User: The target is UPF0237 protein IV41_GL000457 from Limosilactobacillus.

Target sequence: MKAIVTTVGQDQVGIIAGVSQYLAQAHINILDVTQTIMAGYFTMMMAVEVPAGADFTQLATELTSLGHTLGVEINLRNEQLYRAMHQLEG

Starting nanobody sequence: EVQLLESGGGLVQPGGSLRLSCAASGFTISDYMISWVRQAPGKGPEWVSGILGKVGAIYYAASVKGRFTISRDNSKNTLYLQMNSLRAEDTAVYYCARDSGDPDEDPFDPRGQGTLVTVSS

All structures and binding outcomes here are computed predictions, not experimental measurements.

What happens with A57G and S100G in the binder?

Model: This candidate scores far below the starting design, our reference. Binder A57 in CDR2 only grazes target Q21, Y22 and Q25, and S100 in CDR3 grazes target T61 and S65, yet the candidate has no reliable pose. Such light contacts don't explain that, though glycines may loosen the loops.

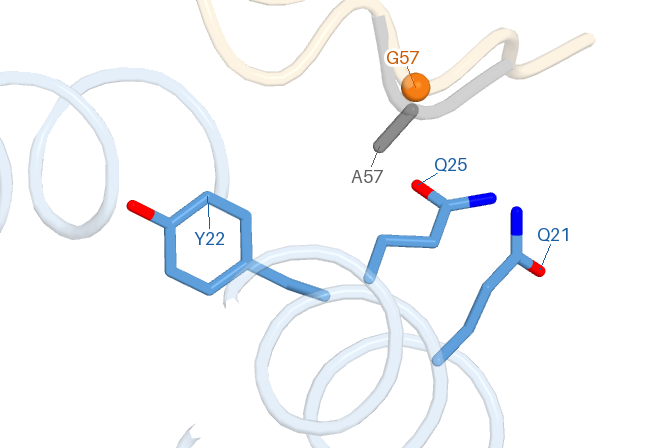
A57G beside target Q21, Y22 and Q25, with the old side chain gray, the new one orange and target residues blue. Here and below, any dashes link polar atoms that lie close in one sampled model; a bond that most other predictions lack is treated as absent in the text.

User: What about L52M with G101Y?

Model: The pair is expected to hurt badly. In the reference, binder L52 rests against target Y22, E62 and L66, and the backbone of binder G101 hydrogen-bonds to target S65. The candidate cannot be placed confidently. Tyrosine may crowd the target helix, but either change could be responsible.

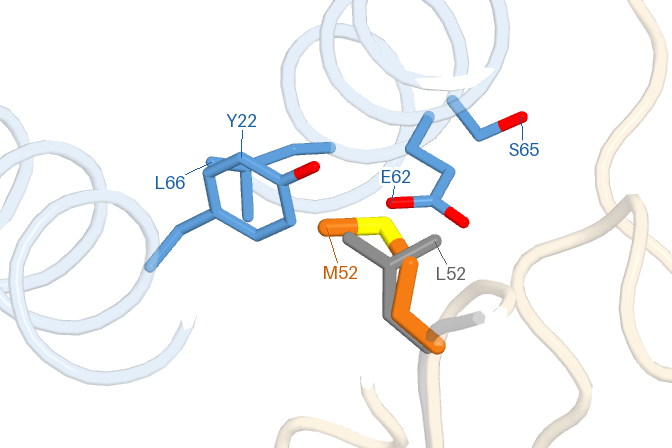
L52M with target Y22, E62, S65 and L66.

User: And L52R, G53S and Y59E, all in CDR2?

Model: Predicted affinity decreases sharply, and no dependable pose remains. Binder Y59 ordinarily lies against target G18, Q21 and L66 and hydrogen-bonds to the G18 backbone, while binder G53 just brushes target E62. Replacing both L52 and Y59 with charged residues plausibly spoils the nonpolar packing around target L66.

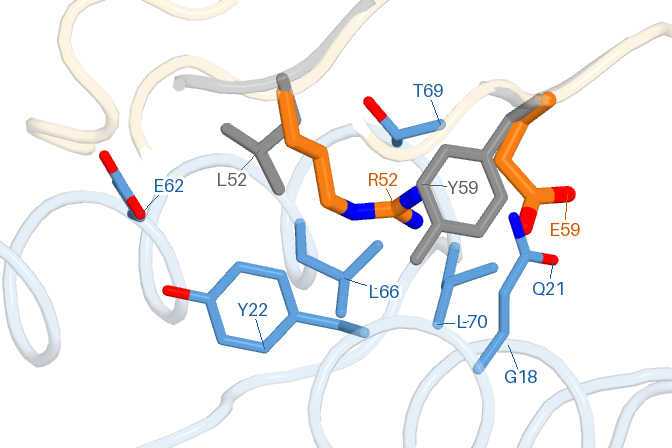
L52R and Y59E laid onto the reference pose, near target G18, Q21, Y22, E62 and L66.

User: How do V55L and S100H fare?

Model: They come out behind in the prediction. Binder V55 in CDR2 fits against target Y22, Q25 and A26, whereas leucine keeps only A26. Binder H100 stays as peripheral as the serine, and M33 in CDR1 gains contact with target S65. The shorter valine may suit this patch better, though that change is not isolated.

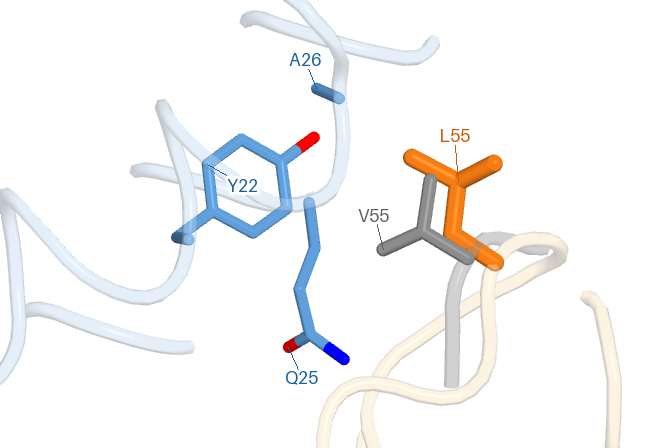
V55L with target Y22, Q25 and A26.

User: What do K54Y, A57N and P107H do?

Model: Predicted affinity is about unchanged. Binder Y54 keeps the backbone hydrogen bond to target E62, adds one to the target D55 backbone, and lies against target D55, Q58, L59 and E62. Binder N57 bonds to the target Q21 backbone and meets Y22 and Q25. However, binder H107 gives up proline's packing on target H68, binder D31 loses its bond to target Q58, and binder L52 leaves target L66. Gains and losses may cancel, and the reference stays.

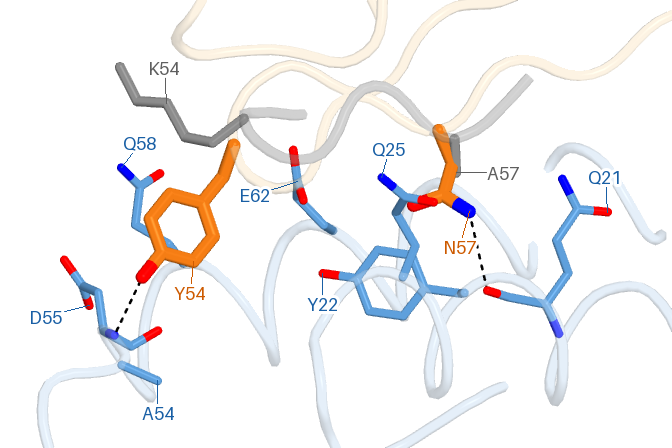
K54Y and A57N with target Q21, Y22, Q25, D55, Q58 and E62.

User: What about G53A with Y59A?

Model: They are predicted to destabilize the complex greatly, leaving its geometry uncertain. Binder G53 has little contact to lose, whereas alanine at 59 has neither the ring nor the hydroxyl that tyrosine presents near target G18. That makes Y59A the likelier cause.

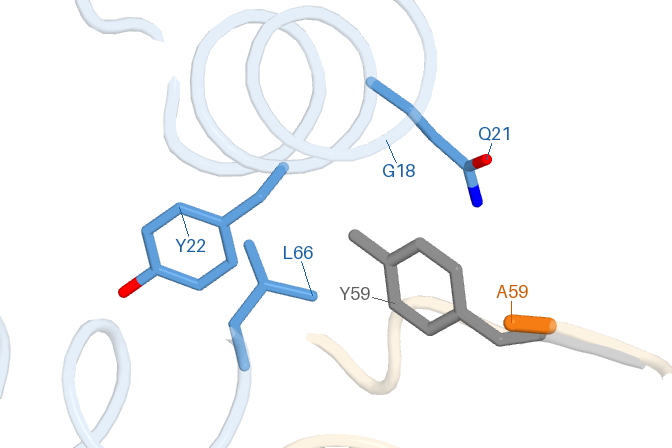
Y59A laid onto the reference pose, with target G18, Q21, Y22 and L66.

User: And D31T, G53K and G101Y?

Model: This candidate scores far below the reference, with no trustworthy pose. Binder D31 in CDR1 and G101 use their backbones to bond to target Q58 and S65, respectively. New side chains could in principle preserve those bonds, so the trouble may be bulk where the glycines sit.

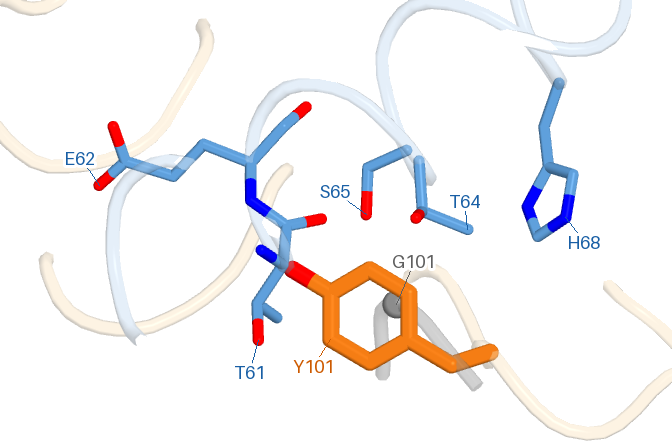
G101Y laid onto the reference pose, near target T61, T64, S65 and H68.

User: How about M33L, L52R and P103H?

Model: A large decrease in affinity is predicted, and the new contacts cannot be read reliably. In the reference, binder M33 leans on target T69, and P103 in CDR3 on target T64. Arginine at 52 again puts a charge beside target L66, but any of these changes could disturb packing along that helix.

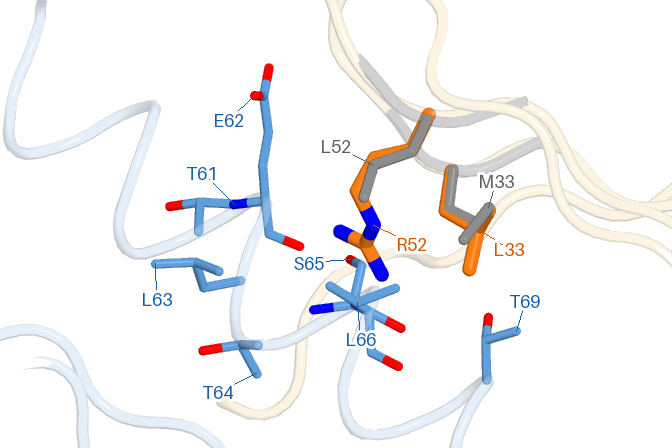
L52R and M33L laid onto the reference pose, near target E62, S65, L66 and T69.

User: What follows from A57K and I58Y?

Model: They come out far behind in the prediction, without a settled pose. The backbone of binder I58 hydrogen-bonds to target Q21 in the reference, with A57 close to the same helix. Larger side chains may push this stretch of CDR2 out of position.

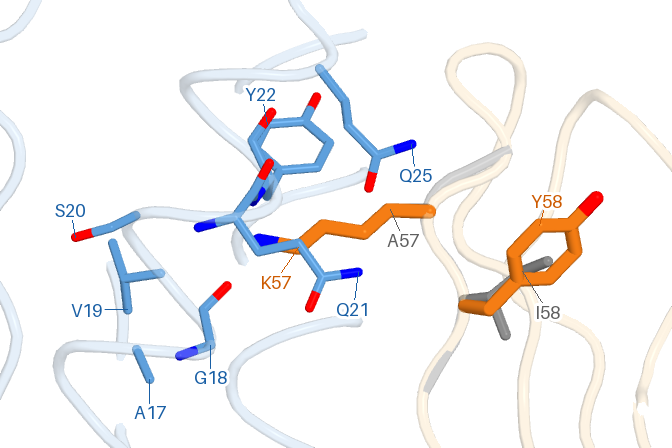
A57K and I58Y laid onto the reference pose, near target G18, Q21, Y22 and Q25.

User: And L52E with Y59Q?

Model: These are expected to hurt severely, and no clear binding arrangement emerges. Both original binder residues touch target L66, which polar replacements probably cover poorly. Glutamate at 52 may also repel target E62.

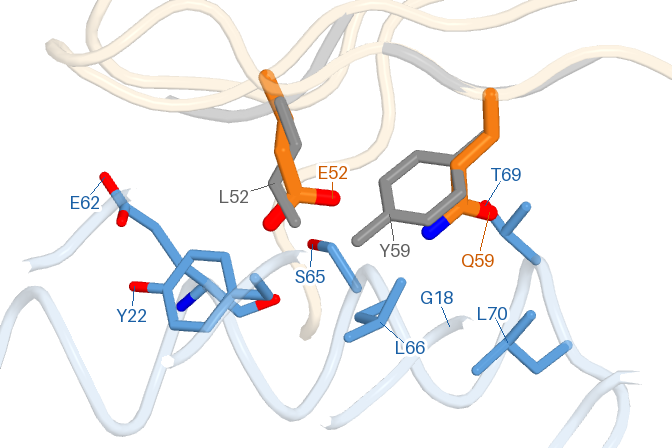
L52E and Y59Q laid onto the reference pose, near target G18, Y22, E62 and L66.

User: What about L52I, A57V and G101S?

Model: The candidate scores far below the reference and cannot be positioned with confidence. The changes are chemically modest: different branching beside target Y22 and L66, more bulk near target Q21, and a small side chain where binder G101 bonds to target S65. That position may need glycine, but this candidate alone cannot establish it.

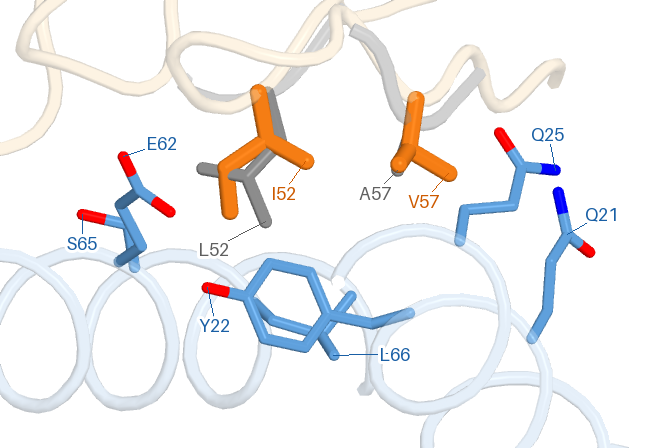
L52I and A57V with target Q21, Y22, Q25, E62 and L66.

User: How do L52N and D99Y do?

Model: They are predicted to destabilize the complex strongly, with no credible pose. Binder D99 in CDR3 normally sits against target S65 and H68 and hydrogen-bonds to H68. Tyrosine may be too large for that arrangement, while asparagine removes nonpolar surface at binder position 52.

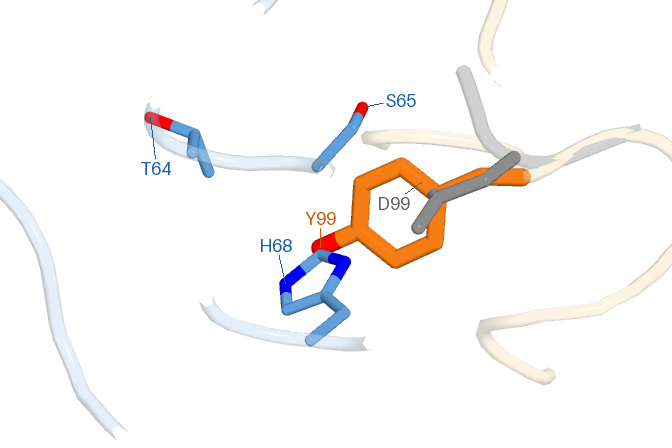
D99Y laid onto the reference pose, with target T64, S65 and H68.

User: And L52I, K54R and D102R?

Model: Predicted affinity increases, and this candidate becomes the reference. Binder I52 retains leucine's contacts with target Y22, E62 and L66. Binder R54 keeps the backbone bond to target E62, adding a salt bridge to target D55 and packing against target Q58. Binder R102, like the aspartate, only skims target H68. Elsewhere, binder M33 reaches target S65, binder V55 meets target E62, and binder Y59 bonds to the target Y22 backbone. Arginine's reach toward an acidic patch is a plausible reason, though unproven.

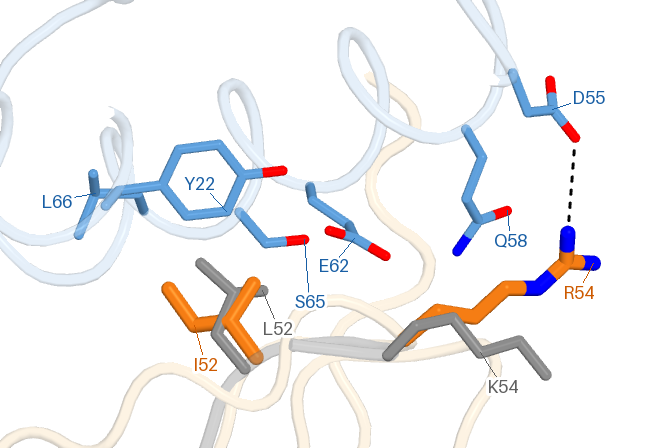
L52I and K54R with target Y22, D55, Q58, E62 and L66.

User: What do S100A and D106Y do on that reference?

Model: They are expected to help, and both carry forward. Binder A100 grazes target T61 and S65 just as serine does, and neither residue at CDR3 position 106 touches the target consistently. The contacts don't explain the gain.

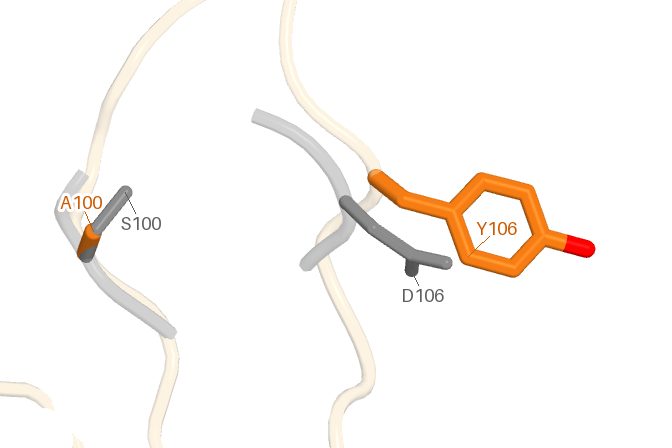
S100A and D106Y, with no target residue close enough to be drawn.

User: What about G53A with A57V?

Model: This candidate comes out ahead in the prediction and becomes the reference. Binder A57 by now rests on target Y22, and valine extends that contact to Q21 and Q25, perhaps filling the space better. Binder A53 has no lasting contact. Binder R54 moves its salt bridge from target D55 to E62 and loses its backbone bond there, while binder I52 leaves target L66.

With L52I, A57V and G53A now accepted, suspicion for their earlier setbacks shifts to their partners G101S and Y59A, although the surrounding sequence differs.

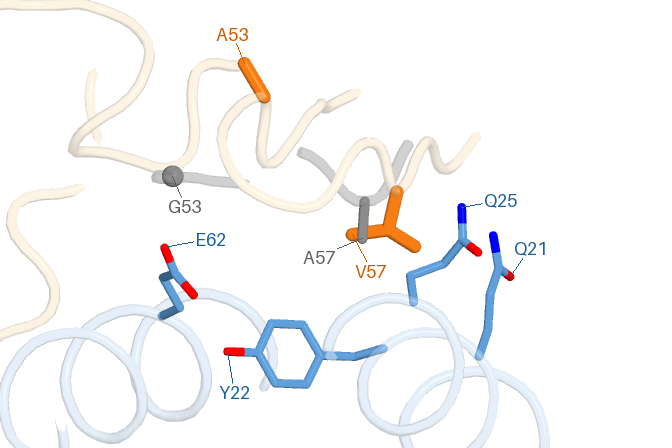
A57V and G53A with target Q21, Y22, Q25 and E62.

User: And D99L with F108L?

Model: Predicted affinity decreases steeply, so the reference stands. Binder D99 hydrogen-bonds to target S65 and H68, whereas leucine merely brushes S65 and T69. Binder A100 takes over from G101 in bonding to target S65, and binder position 108 loses its faint contact with target T69. Losing aspartate's polar bonds is the likelier cause.

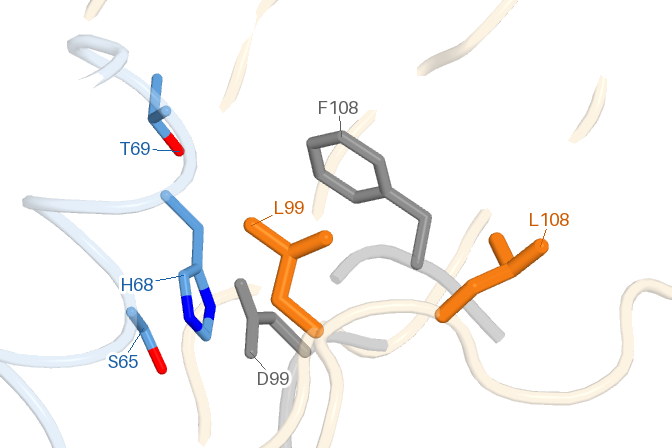
D99L and F108L with target S65, H68 and T69.

User: Which design is best overall, and what does this target want from a binder?

Model: The best carries L52I, G53A, K54R, A57V, S100A, D102R and D106Y. It scores far above the start, with a confidently predicted interface.

Final sequence: EVQLLESGGGLVQPGGSLRLSCAASGFTISDYMISWVRQAPGKGPEWVSGIIARVGVIYYAASVKGRFTISRDNSKNTLYLQMNSLRAEDTAVYYCARDAGRPDEYPFDPRGQGTLVTVSS

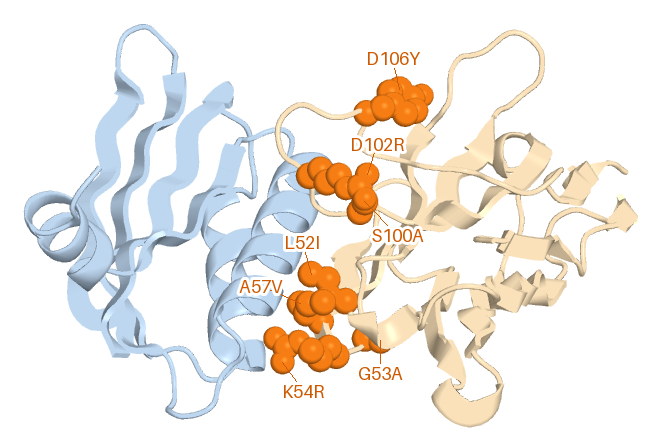
The whole final complex, with the target pale blue, the binder pale orange and side chains that differ from the start as orange spheres.

The predictions favor a CDR2 that covers the target's helical face with compact nonpolar side chains: binder I52, V55 and V57 around target Y22, plus aromatic Y59 against target G18, Q21 and L66. Arginine at binder position 54 appears to suit the acidic target D55 and E62.

In CDR3, they favor D99 for hydrogen bonds to target S65 and H68, and glycine at 101 against S65. Binder P103 and P107 rest on target T64 and H68, while binder M33 and framework W47 cover target T69.

Because changes always come in groups, individual preferences remain inferences. The predictions argue against charged or polar residues at binder position 52, leucine at 55, replacing Y59 or D99, and adding a side chain at 101.